Designing a minibinder against a Microgenomates AP4A hydrolase

This site on the AP4A hydrolase of an unclassified Microgenomates organism posed a mixed chemical problem. Its strands and loops placed lysines and arginines beside aromatic and aliphatic side chains, so a binder faced positive charge, nonpolar surface and exposed backbone together. The structures and binding effects described here all came from prediction, not from experiment.

Target sequence: MRRVFSAGGAVFKIDRGETLWLIYRAKPSELYPEEIWRLPKGVIDQGESTESAAVREVQEETGVKAEVVKKIVDQRLVFKPRGESEKLFKVVSYFLMRGISEPDNPFSGEETAEVAWRSYKEARQRLSYAGEKKVLDLAAQLV

Starting binder, 72 residues: QDYLPPNVEYDVEDLPIPAGMRVLRETGSREKAKAIFKQWRKTLVAVDPSLAAQMEEVEKKFLQKVKDYKPQ

Structure prediction before any mutation:
Amino acid sequence: MRRVFSAGGAVFKIDRGETLWLIYRAKPSELYPEEIWRLPKGVIDQGESTESAAVREVQEETGVKAEVVKKIVDQRLVFKPRGESEKLFKVVSYFLMRGISEPDNPFSGEETAEVAWRSYKEARQRLSYAGEKKVLDLAAQLV
Amino acid sequence: QDYLPPNVEYDVEDLPIPAGMRVLRETGSREKAKAIFKQWRKTLVAVDPSLAAQMEEVEKKFLQKVKDYKPQ
Repeated sequence: MRRVFSAGGAVFKIDRGETLWLIYRAKPSELYPEEIWRLPKGVIDQGESTESAAVREVQEETGVKAEVVKKIVDQRLVFKPRGESEKLFKVVSYFLMRGISEPDNPFSGEETAEVAWRSYKEARQRLSYAGEKKVLDLAAQLV
Repeated sequence: QDYLPPNVEYDVEDLPIPAGMRVLRETGSREKAKAIFKQWRKTLVAVDPSLAAQMEEVEKKFLQKVKDYKPQ
């Protein structure tokens, strides 16, 4: 089983005294036509620090510039790529991050259909994966 | 044989139980179900030894599901 290292974040901002959390909707595909909402994350590049990867992946997936506040947790996943026999063991390092700036226009990227800022309750309900709900729970405890 | 659908991410906490329960449903054998669970536990802990304590808690849940299983 091959190991893959990724980084991402639970990104917050304060809006009129309310803490809002950054989530995004992945573009649908023939394999995954359902609405999938996620925390931003991605593979760490060669020679890149884990924190730098989290910042970069947040910006790439959502257009948001964010700074790292602190480490939250490492999530461990197993994933079998289509057409491959070897499974991947993924370690995703999640950081609590503060949103610094946002894009001027509604963001759309290669893999991102929609970006949203939601209350903790709404973000948690909307996230498609239980593991990412747990990350958000831990992040909310730290703010 | 692994019974993993392609392109689905499985949290390591949630992987060994469905694998064991599928074997239990297909074979009716608690022993075979436990063997598949232990194989996954061994594989995961070998790739990441820090999972050992987590897998003990997952095993408690698994053994309860096996105990409660009723054939269709």

The binder's N-terminal loop initially ran along a target strand, making backbone hydrogen bonds to target R76, V78 and K80, while its second and third helices gathered around target F89. Each design was made from and compared with the baseline, the best design up to that point. All mutations were in the binder.

1. P5→D/V8→K, in the N-terminal loop, ranked higher and became the baseline. P5 had made no lasting contact, whereas D5 grazed target K80. Like the valine before it, K8 lightly touched target V78, F79 and K80, though it lacked the touch on Y32. An acid near a lysine may have helped, but neither mutation could be credited alone.

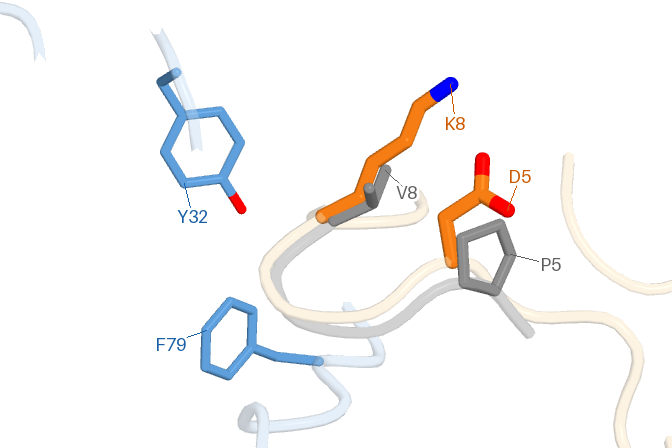
P5→D/V8→K near target Y32 and F79, with old side chains in gray, new ones in orange and target residues in blue. In every panel, a dashed line is a polar contact in that particular model; the description keeps to bonds found in a majority of the models.

2. I17→T, in helix 1, was predicted to strengthen binding and was carried forward. Neither side chain had a persistent contact with the target, although binder L4 now rested against target K80. Any benefit of the smaller, more polar residue was presumably indirect.

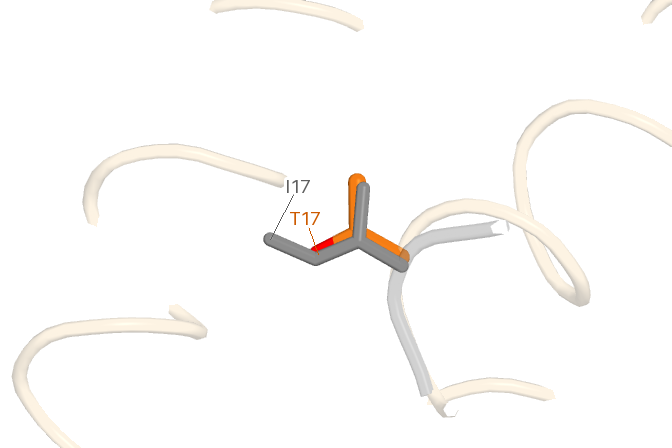
I17→T, with no target residue near enough to draw.

3. D5→N/L44→Y came out far behind in the prediction and was discarded. Loop residue 5 lost its charge but still grazed target K80. In helix 2, L44 had lain against target F89, and the tyrosine also reached M1 and V78. Binder L4 moved from target K80 to V78, binder L15 lost V78, and binder D2 lost a salt bridge to K80. The larger ring may have crowded the interface, although the missing charge could also have mattered.

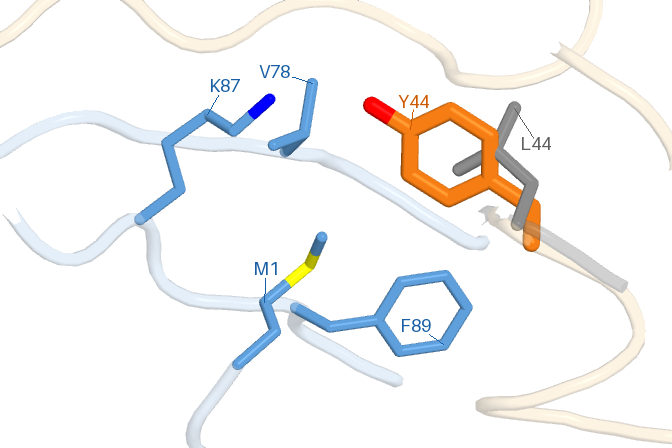
L44→Y with target M1, V78, K87 and F89.

4. K8→V, restoring the original loop residue, was a poorer predicted binder, so lysine stayed. In this baseline K8 brushed target Y32, V78, F79 and K80, and valine kept all but Y32. Binder L4 also left target K80 and K87, and binder D48 no longer pressed against target R76. Lysine may therefore have helped position the loop.

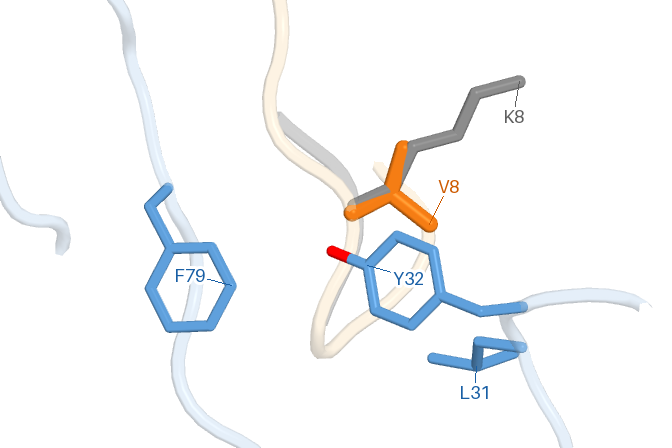
K8→V with target L31, Y32 and F79.

5. L51→I, in helix 3, ranked about level and was not kept. Leucine had contacted target R76 and F89, while isoleucine held only F89. Binder V47 gained target M1, but binder E9 came near the like-charged target E132. These shifts may have offset one another.

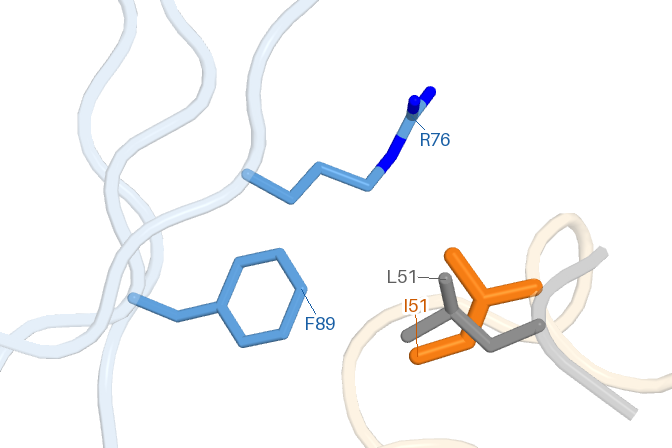
L51→I with target R76 and F89.

6. P18→I/Q39→S, in helices 1 and 2 respectively, came out ahead in the prediction and became the baseline. Neither position engaged the target before or after. Binder L4 exchanged its packing against target K80 for a backbone hydrogen bond, and binder V47 reached target M1. Binder N7 lost its hydrogen bond to target Y32, and binder D48 its packing against target R76. Removing a proline might have steadied helix 1, but the contacts did not explain the gain, and neither mutation was tried alone.

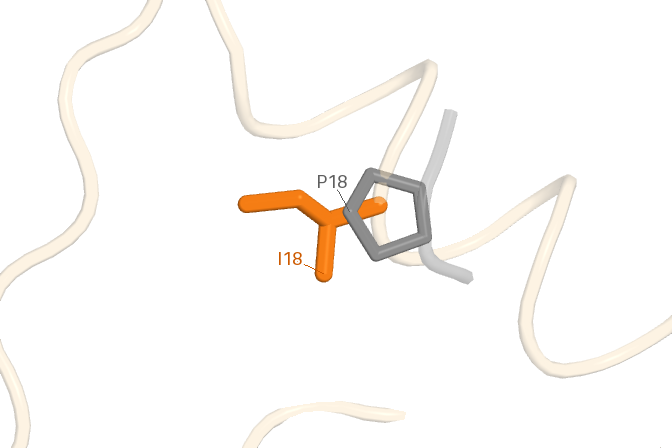
P18→I, with no target residue close enough to show.

7. P6→V, in the N-terminal loop, left predicted binding essentially unchanged and was set aside. Proline had made a backbone hydrogen bond to target Y32 and lain against R82. Valine lost that bond but contacted both K80 and R82. The hydrogen bond from binder L4 to target K80 and the packing of binder N7 against target R82 also disappeared, at no evident net cost.

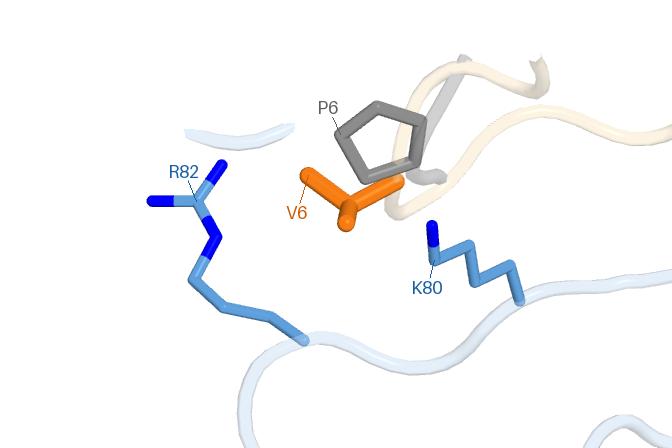
P6→V with target K80 and R82.

8. E26→K, in helix 1, made no appreciable difference to the ranking and was not adopted. Binder N7 regained its hydrogen bond to target Y32, but residue 26 stayed clear of the target, which probably explained why reversing its charge was tolerated.

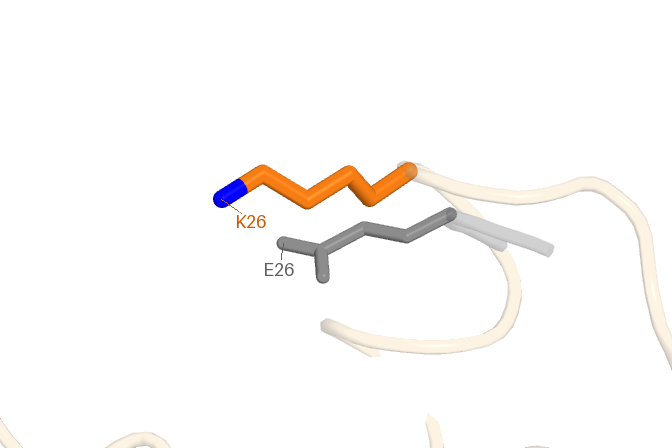
E26→K, with no target residue within drawing range.

9. E9→D/Y10→I, in the N-terminal loop, was predicted to weaken binding greatly and was rejected. E9 had formed salt bridges with target R38, K41 and K90 while lying against L77 and F79, and Y10 had paired its backbone with target V78. The mutant could not be placed reliably on the target. Aspartate kept the charge but was one methylene shorter, perhaps too short for the basic cluster, although the loss of tyrosine could also have been responsible.

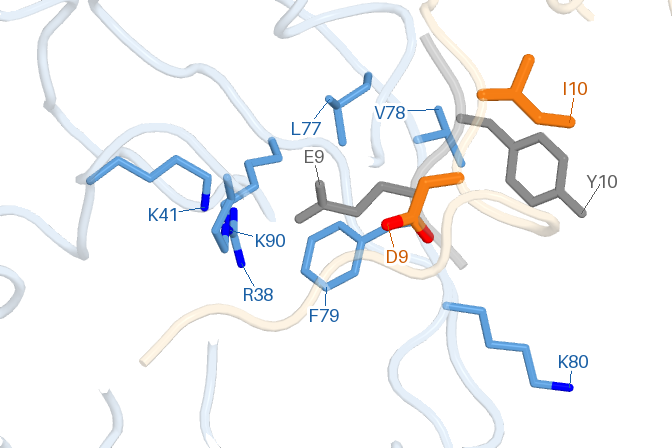
E9→D/Y10→I with target R38, K41, L77, V78, F79, K80 and K90.

10. E9→F/Y10→L, at the same loop positions, ranked far lower and was dropped. Again no dependable binding arrangement emerged. Phenylalanine could offer nonpolar surface to target L77 and F79, but no charge to replace the salt bridges. Since both designs altered both residues, the roles of E9 and Y10 remained entangled.

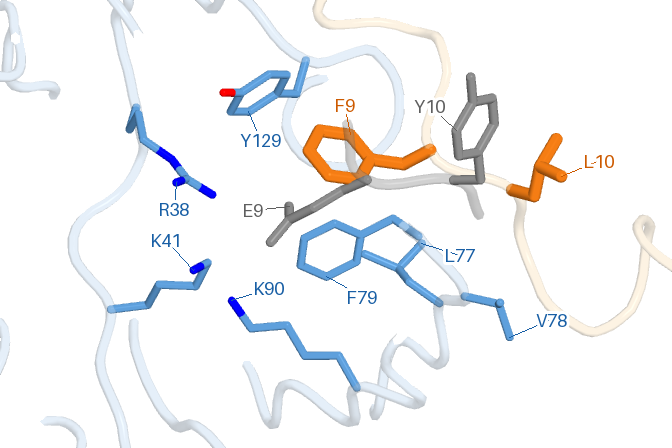
E9→F/Y10→L with target R38, K41, L77, V78, F79, K90 and Y129.

11. L51→I, repeated on the newer baseline, came out roughly even and was not retained. This time the helix 3 residue lost target F89 and only skimmed R76. Other binder residues may have compensated: V12 met target F89, D48 met R76, and W40 replaced V47 against M1.

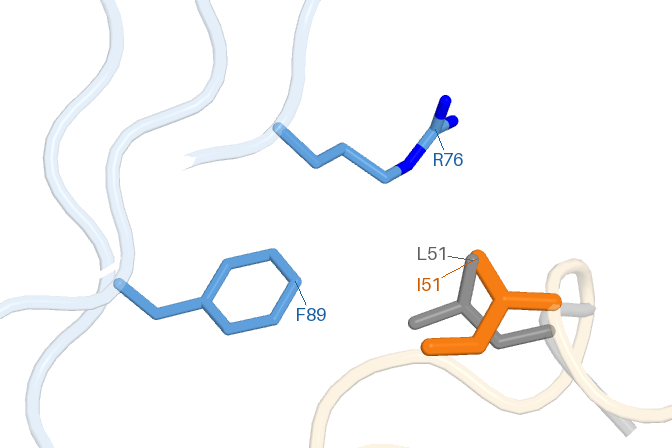
L51→I beside target R76 and F89.

12. L51→I/A53→Q, both in helix 3, was neither a better nor a poorer predicted binder, and the baseline stood. I51 again gave up target F89 and grazed R76, while binder V12 reached F89. Residue 53 stayed out of the interface as either alanine or glutamine, so the added amide found no target partner.

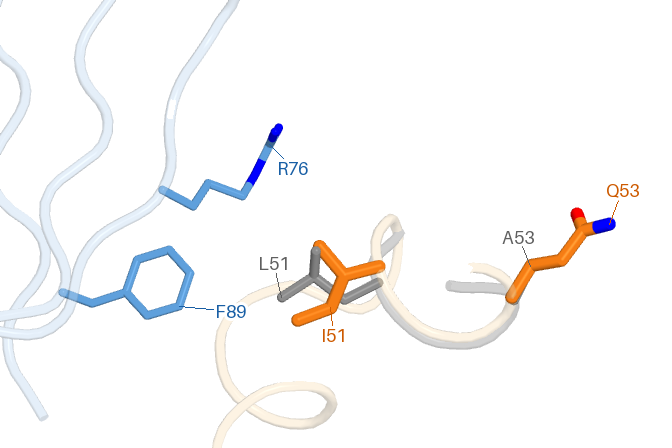
L51→I/A53→Q with target R76 and F89.

13. D14→E, in helix 1, ranked alongside the baseline and was not taken up. Aspartate had lacked a regular contact, and the longer glutamate just reached target A130. Binder D5 and K8 settled against target Y32, and binder P6 against L31, without a predicted benefit.

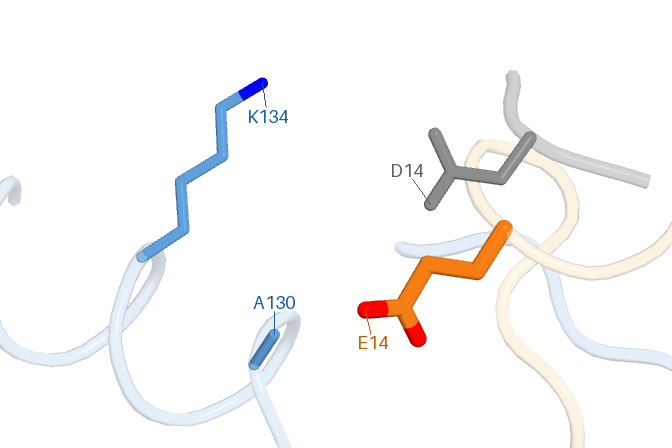
D14→E with target A130 and K134.

14. E13→L/L51→I had little effect on predicted binding and was not kept. Loop residue E13, salt-bridged to target K134 in the starting design, only brushed it in this baseline, and leucine made no stable contact. The acid thus appeared dispensable. I51 again lost target F89, which binder V12 picked up.

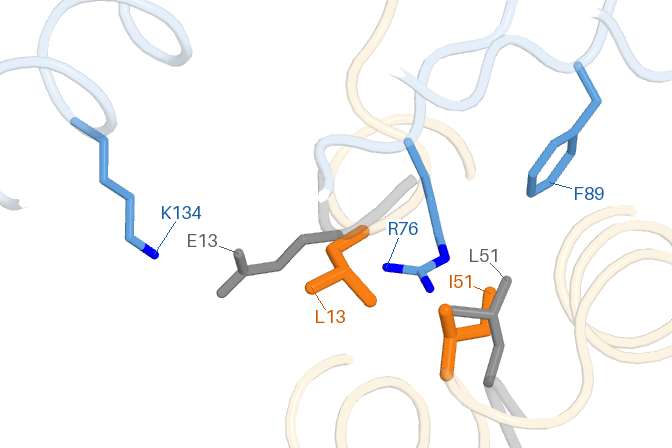
E13→L/L51→I with target R76, F89 and K134.

15. P6→V/D14→E finished about level in the prediction, leaving the baseline in place. In the loop, V6 kept the backbone hydrogen bond to target Y32 and contacted K80 instead of R82, which binder N7 also stopped leaning on. In helix 1, E14 again grazed target A130. Mutations that were neutral separately remained so together.

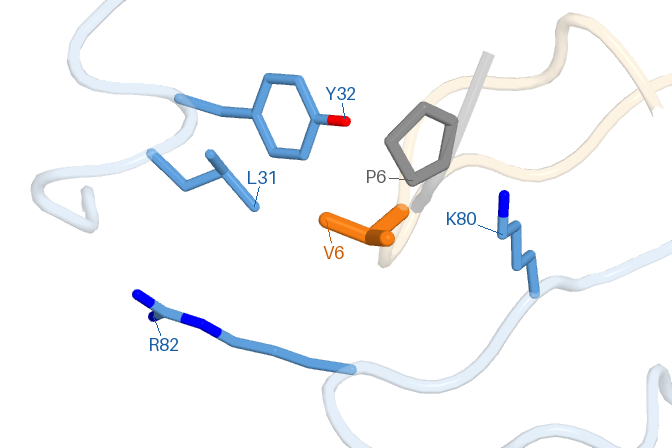
P6→V with target L31, Y32, K80 and R82.

16. S50→D, in helix 3, ranked much the same and was not adopted. Serine had lightly touched target R76, but aspartate formed no lasting contact despite the complementary charge. Binder D48, already the salt-bridge partner of that arginine, now also lay against it, while binder L4 lost its hydrogen bond to target K80.

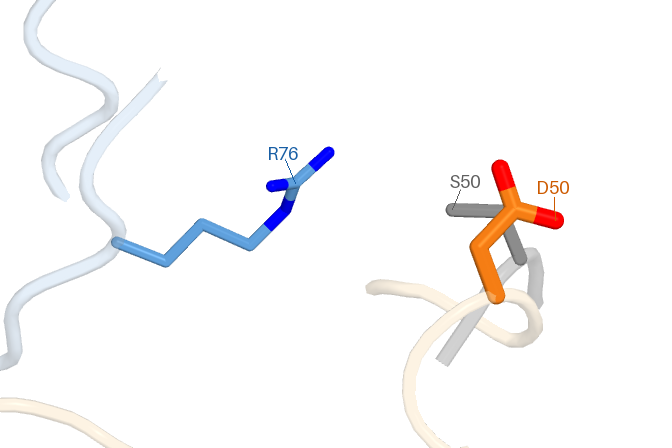
S50→D with target R76.

Design 6 was the best overall. It carried P5→D/V8→K/I17→T/P18→I/Q39→S, ranked far higher than the starting binder and had a confidently predicted interface.

Final sequence: QDYLDPNKEYDVEDLPTIAGMRVLRETGSREKAKAIFKSWRKTLVAVDPSLAAQMEEVEKKFLQKVKDYKPQ

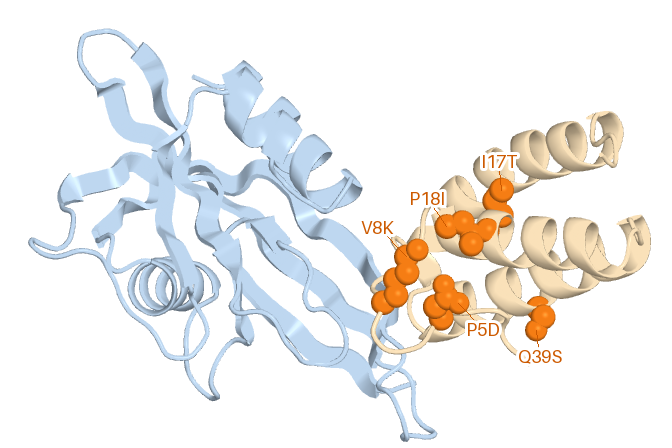
The final complex, with the target in pale blue, the binder in pale orange and the side chains that differ from the start as orange spheres.

For this target, the predictions favored an extended binder loop, with the backbones of N7, Y10 and V12 paired to target K80, V78 and R76. Acidic side chains met the surrounding positive charge: binder E9 at target R38, K41 and K90, binder D2 at K80 and K87, and binder D48 at R76. Aliphatic binder residues L44, V47 and L51 covered target F89, while binder L15 met target V78 and binder W40 met K87. Lysine was preferred to valine at binder position 8, and the favored T17 and I18/S39 lay outside the interface.

The predictions argued most strongly against replacing E9 and Y10 together, and against combining a tyrosine at 44 with loss of the acid at 5. The mutations tried at binder positions 6, 13, 14, 26, 50, 51 and 53 were tolerated but brought no predicted gain.